The starting design was a 125-residue nanobody (VHH) modelled against a polymerase nucleotidyl transferase domain-containing protein from Actinomycetes.

Target sequence: MADKVTIDTKALAEACARFGVARLRVFGSVLTDHFDPYTSDIDFLVDFQAGRNDRFADFFGLQDELTRIFGRKIDLVVAESVKNPYFKSSVLRGAEDVYAA

Starting nanobody sequence: EVQLVESGGGLVQAGGSLRLFCAASGFTLSDYVVAWLRQAPGKRREWVAYITSDGSTKYADSVRDRFTISRDNAKNTVSLQMNSLKPEDTAIYFCAAPYDFSKSGSGRRRSTAHWGQGTQVTVSS

Here is the predicted structure of the unmutated complex.
């Protein structure tokens, strides 16, 4: 992931702390040779901390901050809500951590 | 084609009202949380209000008691009624519909959020 996208790790950590992220992973094309560093979206998988008061505000706020940090369109997927077993298996096999609280 | 389109923006004097609309085509909004966000000149985009599929609403503190978000599933739209507008409400307003993973029949889309292109709201003093 680092070879293809420069990460402002301080900004990333601040955003994750602000919105109560327990774990943030990347998956999809950013981990492959098909990723275009100028045009491709970045897929994230997020686990929020327990006891959050407003999970939709956390979701929208995090998505907006990740868009700002990475300067491109972000596909943000909540790990708890993944129910399709084929998709879940595919994502978990290849996902890489970029933040853990 | 899957689209969200914002409308209803414009120029209004302080204290006035506007109603924004977010219309979906190519998918059914009733299954989604829909949010309004805004980006003022020189500022980061901020969350404003959202409405869940079951009709529950939440508002940012800066707009609480002045803005009302509502859903019209028959028209496949969400609206934002903005009353008592202030110059600091000037921004481009965006609607977003994050894909709800609880709707398992739609898993092929990987829960990609849908975003509109925005509608300008300008509040003159």
């Amino acid at each position: 992931m680092a070879d293809k996208v420069t990460i402002d790790t301080k900004a990333l950590a601040e955003a994750c702390a602000r919105f109560g992220v327990a774990r943030l992973r990347v998956f999809g094309s950013v981990l492959t040779d098909h990723f275009d560093p100028y045009t491709s979206d970045i897929d994230f998988l997020v686990d929020f901390q327990a006891g959050r008061n407003d999970r939709f505000a956390d979701f929208f706020g995090l998505q907006d901050e990740l868009t700002r940090i990475f300067g491109r369109k972000i596909d943000l997927v909540v790990a708890e809500s993944v129910k399709n077993p084929y998709f879940k298996s595919s994502v978990l096999r290849g996902a890489e951590d970029v933040y853990a609280a | 084609e899957v689209q969200l389109v914002e409308s209803g923006g414009g120029l209004v004097q302080a204290g006035g009202s506007l109603r924004l609309f977010c219309a979906a085509s190519g998918f059914t909004l009733s299954d989604y949380v829909v949010a309004w966000l805004r980006q003022a000149p020189g500022k980061r985009r901020e969350w404003v209000a959202y409405i869940t599929s079951d009709g529950s609403t939440k508002y940012a503190d800066s707009v609480r008691d002045r803005f009302t978000i509502s859903r019209d599933n028959a028209k496949n739209t969400v609206s934002l009624q903005m009353n008592s507008l202030k110059p600091e409400d000037t921004a481009i307003y965006f609607c977003a519909a994050p894909y709800d993973f609880s709707k398992s029949g739609s898993g092929r889309r990987r829960s990609t959020a849908h975003w509109g292109q925005g509608t300008q709201v300008t509040v003159s003093s």

All structures and binding effects described here came from computation, not experiment. Residues are numbered sequentially along each chain, without an antibody numbering scheme.

The nanobody sat against a helical face bearing three phenylalanines. Binder Val33, Tyr50 and Thr52 gathered around target Phe56, binder Ala35 met target Phe60, and binder Pro98 lay against target Phe59 and Phe60. Binder Trp47 and Phe101 covered target Ala57 and Val78, respectively. Among the polar contacts, binder Tyr50 hydrogen-bonded to target Asp54, binder Thr112 to target Asp75, and binder Arg45 formed a salt bridge with target Asp64. Each trial was compared with the best design so far, termed the template.

## Trial 1: position 106

Mutating serine 106 to tyrosine in CDR3 raised computed binding. The serine had made no lasting contact, whereas the tyrosine lay against target Val77, Val78, Ser81 and Val82 and hydrogen-bonded to the Val78 backbone. The pose shifted, and the backbone of binder Phe101 gained a hydrogen bond to target Ser81. A large ring with a polar tip probably suited this mixture of valines and accessible backbone. The variant became the template.

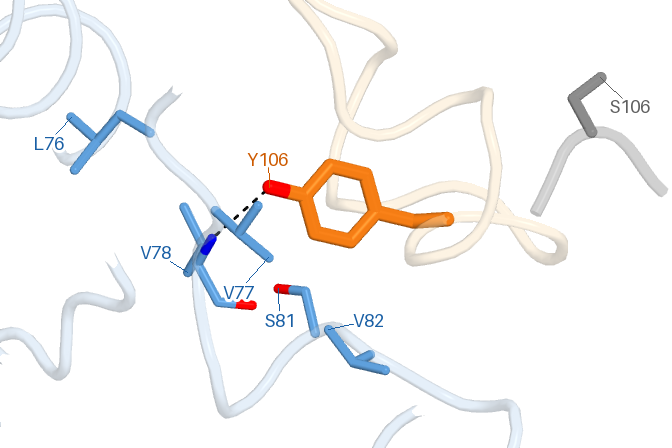
Serine 106 (gray) to tyrosine (orange) beside target Val77, Val78, Ser81 and Val82 (blue), with the old binder laid onto the new pose. Only one of the repeated predictions is pictured each time, with dashes for its possible hydrogen bonds; the text goes by what most predictions agree on, which may be fewer bonds.

## Trial 2: positions 98 and 113

Two CDR3 mutations, proline 98 to valine and alanine 113 to histidine, together increased computed binding. Valine kept the proline's contacts with target Phe59 and Phe60. Unlike the alanine, histidine engaged the target steadily, touching its Gln63 and Asp75 and hydrogen-bonding to Asp75 and the Ile74 backbone. Binder Ala96 also reached target Phe60, and binder Trp115 reached target Gln63 and Asp64. The added polar contacts may have helped, but neither mutation was isolated. Both were carried forward.

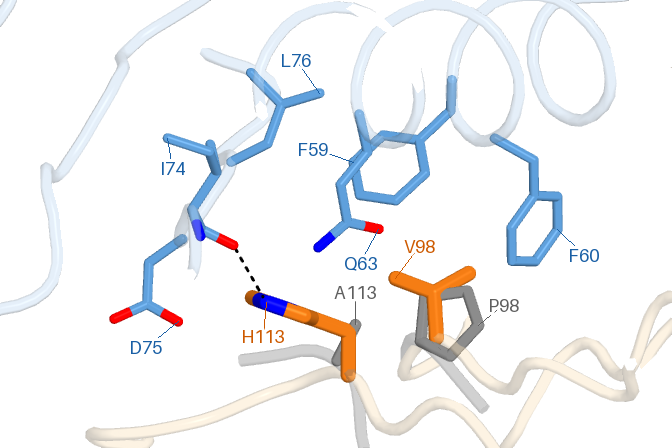
Proline 98 to valine and alanine 113 to histidine, with target Phe59, Phe60, Gln63, Ile74 and Asp75.

## Trial 3: position 110

Changing arginine 110 to asparagine in CDR3 left computed binding about level. The arginine had only grazed target Asp75, and the asparagine found no steady partner, suggesting a peripheral position. Binder His113 lost its hydrogen bond to target Asp75 at no evident cost. The template was retained.

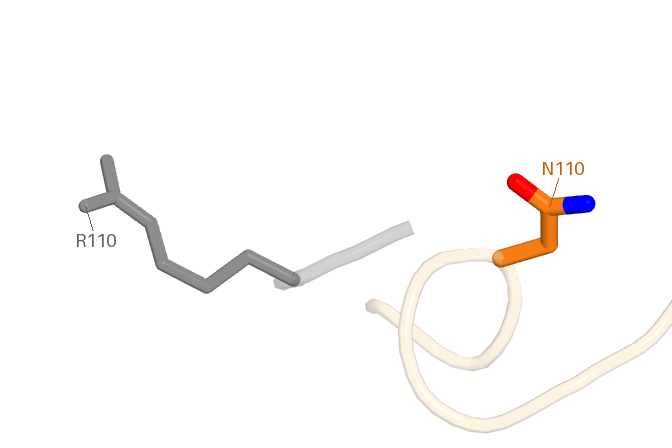
Arginine 110 to asparagine, with the old binder laid onto the new pose and no target residue near enough to draw.

## Trial 4: positions 101 and 106

With phenylalanine 101 to valine and tyrosine 106 to phenylalanine, both in CDR3, computed binding fell sharply. The variant could not be placed reliably. In the template, Phe101 spanned target Arg55, Phe56, Phe59 and Val78, a reach that valine probably could not match. Phenylalanine at 106 also lacked the hydroxyl available for bonding to the backbone of target Val78. Neither mutation was kept.

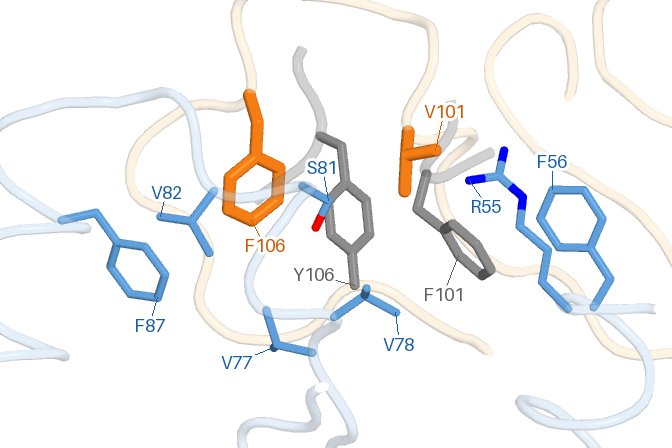
Phenylalanine 101 to valine and tyrosine 106 to phenylalanine, with target Arg55, Phe56, Val77, Val78 and Ser81.

## Trial 5: positions 33 and 113

Valine 33 to phenylalanine in CDR1, paired with histidine 113 to tryptophan in CDR3, greatly lowered computed binding. Phe33 touched target Phe56, as the valine had. Trp113 still met target Gln63 but lost the histidine's hydrogen bonds to target Ile74 and Asp75, and binder Trp115 lost its hold on target Gln63 and Asp64. Either larger ring may have disturbed its neighbours. The pair was dropped.

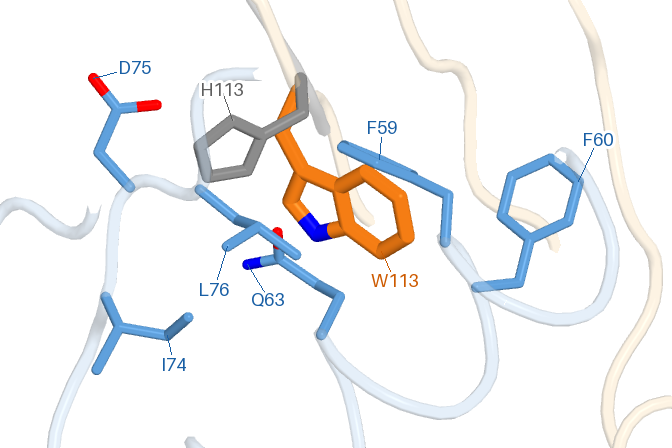
Histidine 113 to tryptophan near target Phe60, Gln63, Ile74 and Asp75.

## Trial 6: positions 35 and 97

When alanine 35 to isoleucine in CDR1 accompanied alanine 97 to tyrosine in CDR3, computed binding went down. Ile35 remained against target Phe60, while Tyr97 had no stable contact where alanine had brushed that ring. Other contacts rearranged, with binder Trp47 reaching target Asp54 and binder Arg45 no longer resting against target Asp64. The extra bulk may have altered how the nanobody sat. Both alanines stayed.

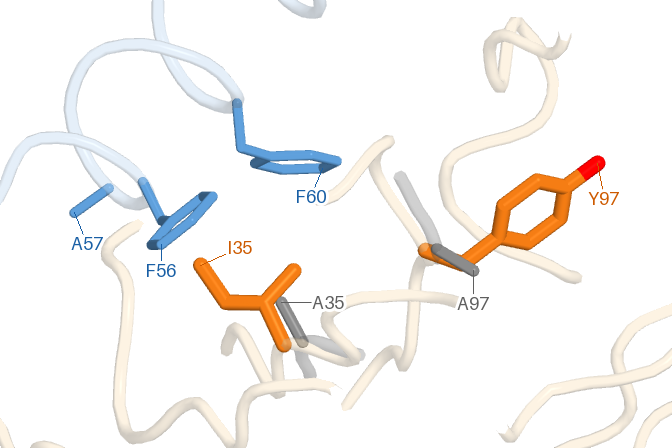
Alanine 35 to isoleucine and alanine 97 to tyrosine, with target Phe56, Ala57 and Phe60.

## Trial 7: positions 58 and 98

Lysine 58 to tyrosine in CDR2 and valine 98 to tryptophan in CDR3 brought a large drop in computed binding. No dependable pose emerged. The first mutation removed the charge that had paired with target Asp54, and the second put a bulky indole where valine had fitted against target Phe59 and Phe60. Either could have been responsible, and neither was adopted.

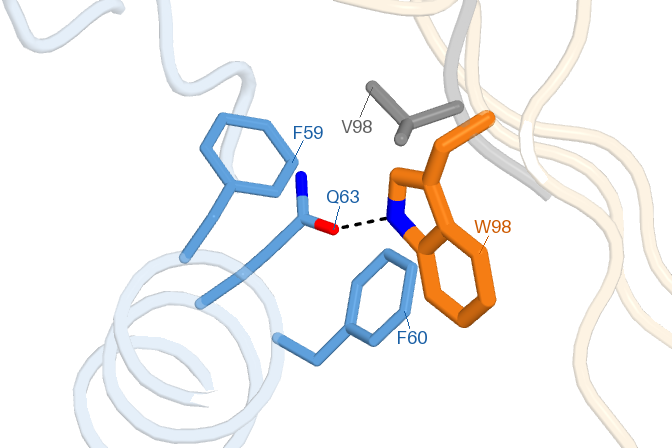
Valine 98 to tryptophan beside target Phe59, Phe60 and Gln63.

## Trial 8: positions 52 and 111

Combining threonine 52 to tyrosine in CDR2 with serine 111 to phenylalanine in CDR3 sent computed binding far down. Thr52 had rested on target Phe56, and Ser111 had lightly touched target Asp75. Rings may have been too large at these sites, but the pose was too uncertain to establish a cause. The template stood.

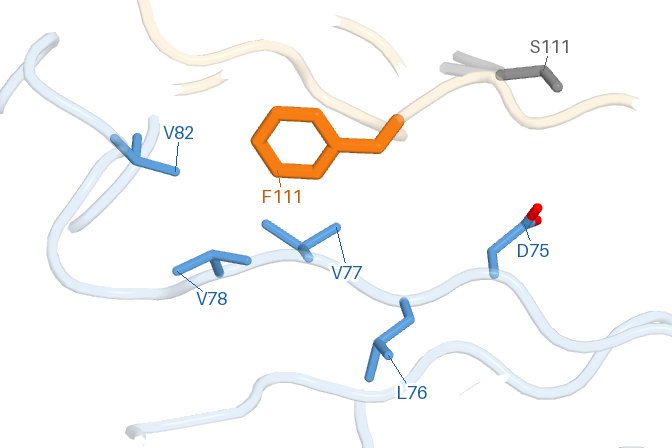
Serine 111 to phenylalanine near target Asp75, Leu76 and Val77, with the variant laid onto the earlier design's pose.

## Trial 9: positions 100 and 107

After the CDR3 mutations aspartate 100 to glutamate and glycine 107 to tyrosine, computed binding dropped steeply. Asp100 had merely skimmed target Phe56, as had Gly107 target Val82 and Phe87, and the variant had no reliable placement. Such faint contacts did not explain the loss, although a change in loop shape was possible. Both mutations were discarded.

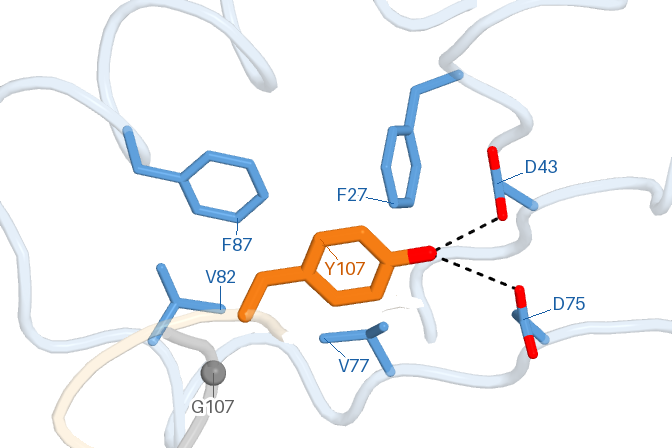
Glycine 107 to tyrosine, with target Asp75, Val77, Val82 and Phe87.

## Trial 10: position 35

Alanine 35 to leucine, alone in CDR1, lowered computed binding severely. The alanine's methyl group had sat against target Phe60, whereas the leucine variant found no convincing pose. Leucine ordinarily pairs well with an aromatic ring, so the likely obstacle was lack of room. Alanine was retained.

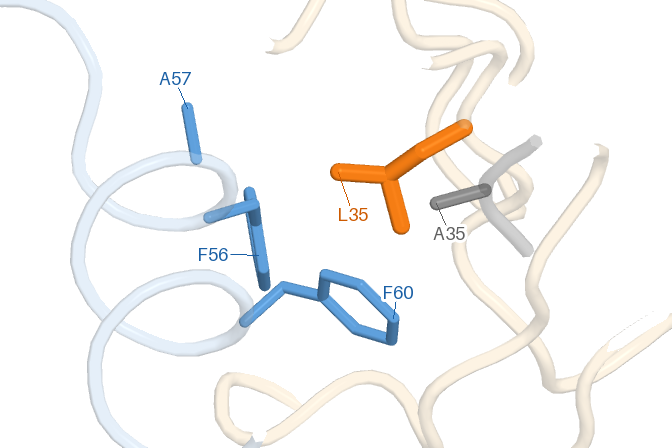
Alanine 35 to leucine beside target Phe56, Ala57 and Phe60.

## Trial 11: positions 96 and 101

Alanine 96 to serine and phenylalanine 101 to leucine, both in CDR3, left computed binding much lower. Ser96 stayed against target Phe60 and hydrogen-bonded to target Gln63, while binder Trp115 lost its own bond to that residue. Leu101 touched target Val78 and Ser81 but no longer reached Arg55, Phe56 or Phe59. As in trial 4, this suggested a need for the ring at 101, although neither trial isolated it. The template was unchanged.

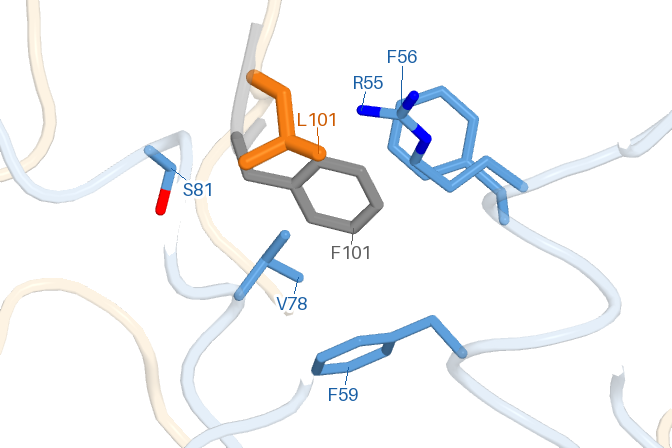
Phenylalanine 101 to leucine among target Arg55, Phe56, Phe59, Val78 and Ser81.

## Trial 12: positions 102 and 107

With serine 102 to aspartate and glycine 107 to aspartate, both in CDR3, computed binding went up. Where serine had lacked a steady partner, Asp102 formed a salt bridge with target Arg55 and touched target Phe56, despite the nearby negative charge of target Glu80. Asp107 made no persistent contact. Binder Tyr99 gained contacts with target Phe59 and the Val78 backbone, and binder Leu37 with target Phe60, while binder His113 released target Asp75. The salt bridge was a plausible contributor, though not separately tested. Both aspartates entered the template.

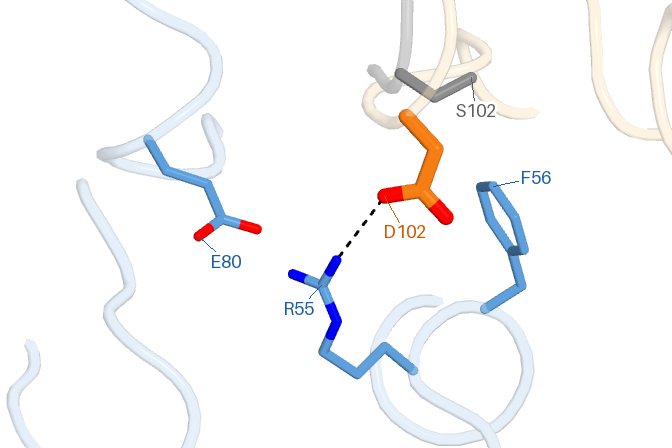
Serine 102 to aspartate, with target Arg55, Phe56 and Glu80.

## Trial 13: position 113

Histidine 113 to leucine in CDR3 made little difference to computed binding. The histidine's hydrogen bonds to target Gln63 and the Ile74 backbone gave way to nonpolar contact with target Phe60 and Gln63. Elsewhere, binder Tyr50 lost its bond to target Asp54, and binder Lys58 gained one to the backbone of target Asn53. Gains and losses apparently balanced, and histidine stayed.

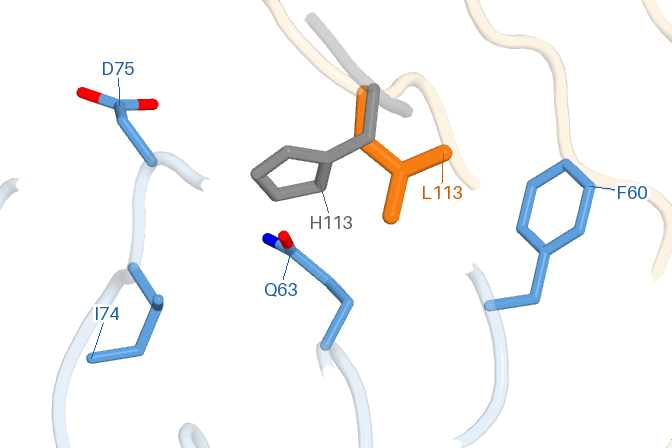
Histidine 113 to leucine near target Phe60, Gln63, Ile74 and Asp75.

## Trial 14: positions 35 and 112

Mutating alanine 35 to histidine in CDR1 and threonine 112 to histidine in CDR3 cut computed binding heavily. The binding mode became uncertain. One imidazole may have crowded target Phe60, as inferred for leucine at 35, while the other replaced a hydrogen-bonding partner of target Asp75. Neither was carried forward.

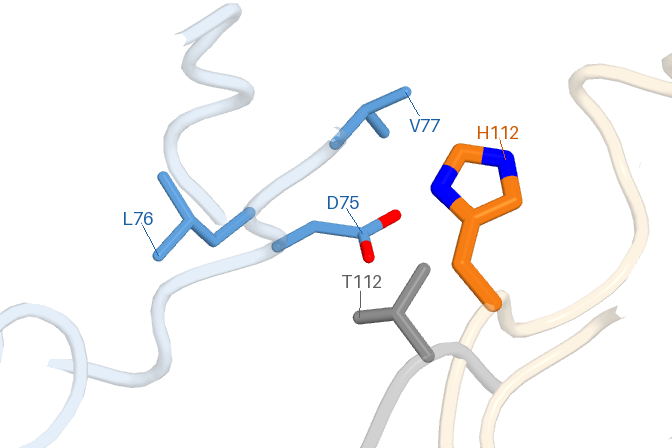
Threonine 112 to histidine beside target Asp75, Leu76 and Val77.

## Trial 15: positions 96 and 100

The CDR3 pair alanine 96 to arginine and aspartate 100 to asparagine produced a steep fall in computed binding. Arg96 exchanged contact with target Phe60 for a salt bridge to target Asp64, while Asn100 still only grazed target Phe56. Binder Val33 and Tyr50 reached target Phe60 as binder Leu37 left it, and binder Tyr99 lost target Phe59 and Val78. The new charge pair apparently could not offset this rearrangement, and the template was kept.

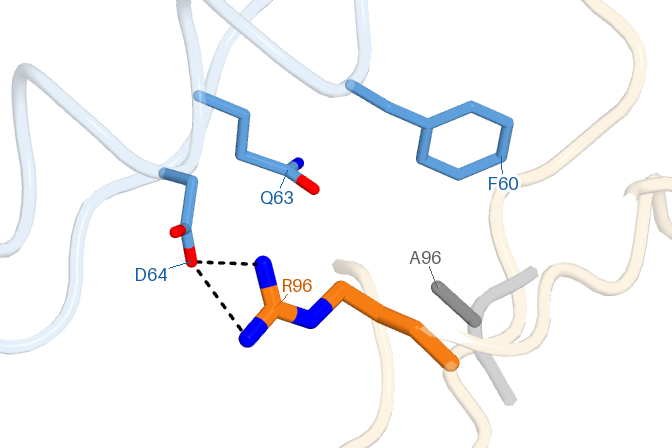
Alanine 96 to arginine, with target Phe60, Gln63 and Asp64.

## Trial 16: positions 50 and 106

Tyrosine 50 to asparagine in CDR2, together with tyrosine 106 to phenylalanine in CDR3, reduced computed binding. Asn50 preserved the hydrogen bond to target Asp54 but lost target Phe56. Phe106 kept most of the tyrosine's contacts, including target Val77, Val82 and Phe87 and a backbone bond to Ser81. Binder Tyr99 lost interactions with target Phe59, Val78 and Ser81. The missing ring at 50 was a possible cause, and neither mutation was retained.

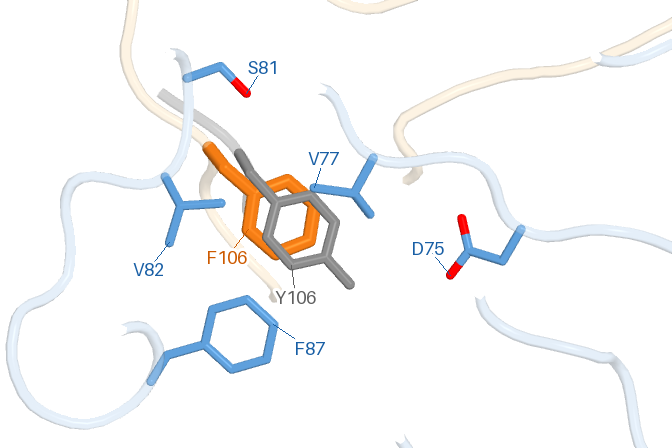
Tyrosine 106 to phenylalanine among target Val77, Ser81, Val82 and Phe87.

## Trial 17: position 50

With tyrosine 50 to threonine as the sole mutation, computed binding declined. Like asparagine, threonine bonded to target Asp54 without reaching target Phe56, and binder Tyr99 suffered the same losses. New contacts from binder Lys58 to target Asn53 and Asp54 did not compensate. The tyrosine's ring therefore seemed to matter beyond its hydrogen bond, and Tyr50 remained.

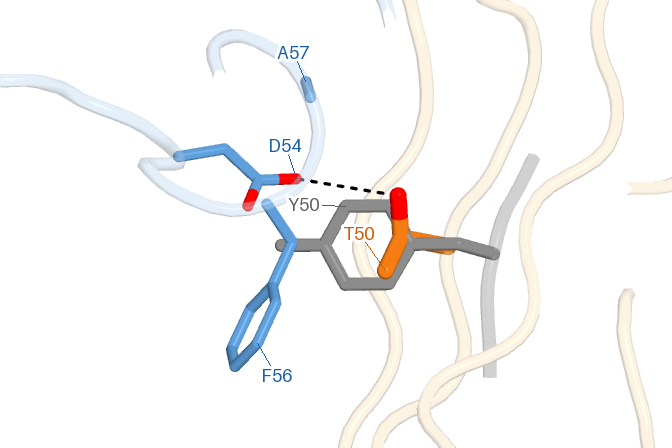
Tyrosine 50 to threonine beside target Asp54, Phe56 and Ala57.

## Trial 18: positions 35 and 102

Alanine 35 to valine in CDR1 and aspartate 102 to lysine in CDR3 drove computed binding sharply down. Val35 still met target Phe60, but binder Leu37 and Ala96 lost that ring. Lys102 kept contact with target Phe56 while forfeiting the salt bridge to target Arg55. Crowding and charge reversal may both have contributed. The variant was set aside.

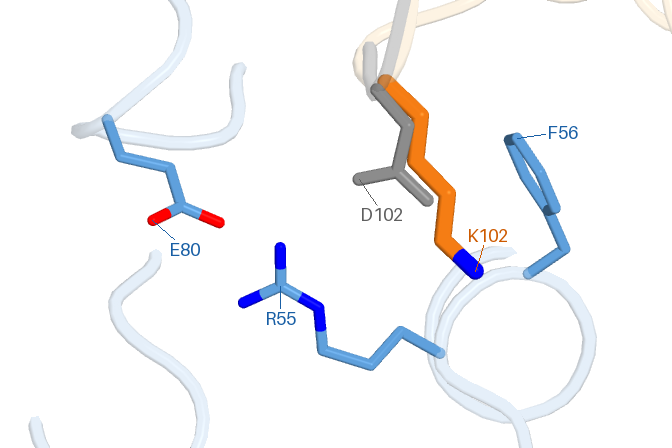
Aspartate 102 to lysine, with target Arg55, Phe56 and Glu80.

## The resulting design and the target's preferences

The best design was the template from trial 12, with a confidently predicted interface and computed binding far above that of the start. It carried proline 98 to valine, serine 102 to aspartate, serine 106 to tyrosine, glycine 107 to aspartate and alanine 113 to histidine.

Final sequence: EVQLVESGGGLVQAGGSLRLFCAASGFTLSDYVVAWLRQAPGKRREWVAYITSDGSTKYADSVRDRFTISRDNAKNTVSLQMNSLKPEDTAIYFCAAVYDFDKSGYDRRRSTHHWGQGTQVTVSS

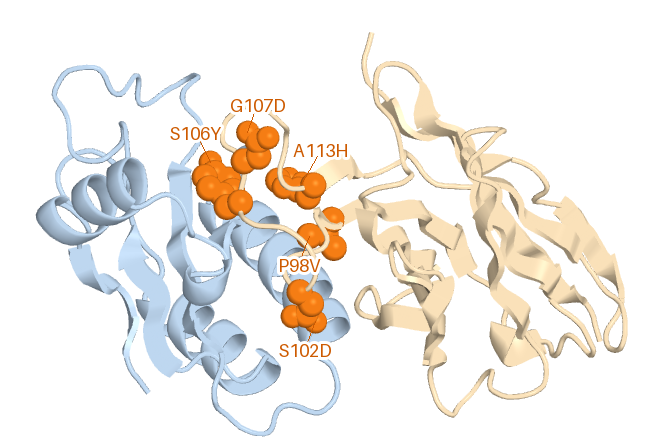
The whole final complex, with the target pale blue, the binder pale orange and side chains differing from the start as orange spheres.

The predictions favored a close fit around target Phe56, Phe59 and Phe60, built from compact binder residues (Val33, Ala35, Thr52, Ala96 and Val98) and the rings of Tyr50, Tyr99 and Phe101. They also favored tyrosine at binder position 106, against target Val77, Val82 and Phe87. Single mutations supported Ala35, Tyr50 and Tyr106 directly, whereas the other preferences rested on paired mutations or contacts alone.

Around this core, the favored design matched binder Asp102 with target Arg55, binder Arg45 with target Asp64, binder Thr112 with target Asp75 and binder Trp115 with target Gln63. Position 113 accepted histidine or leucine, and 110 accepted arginine or asparagine. The predictions argued against enlarging Ala35 or removing the ring at 50 and, less directly, against shrinking Phe101, placing a positive charge at 102 or adding bulk at the other compact positions facing the target's phenylalanines.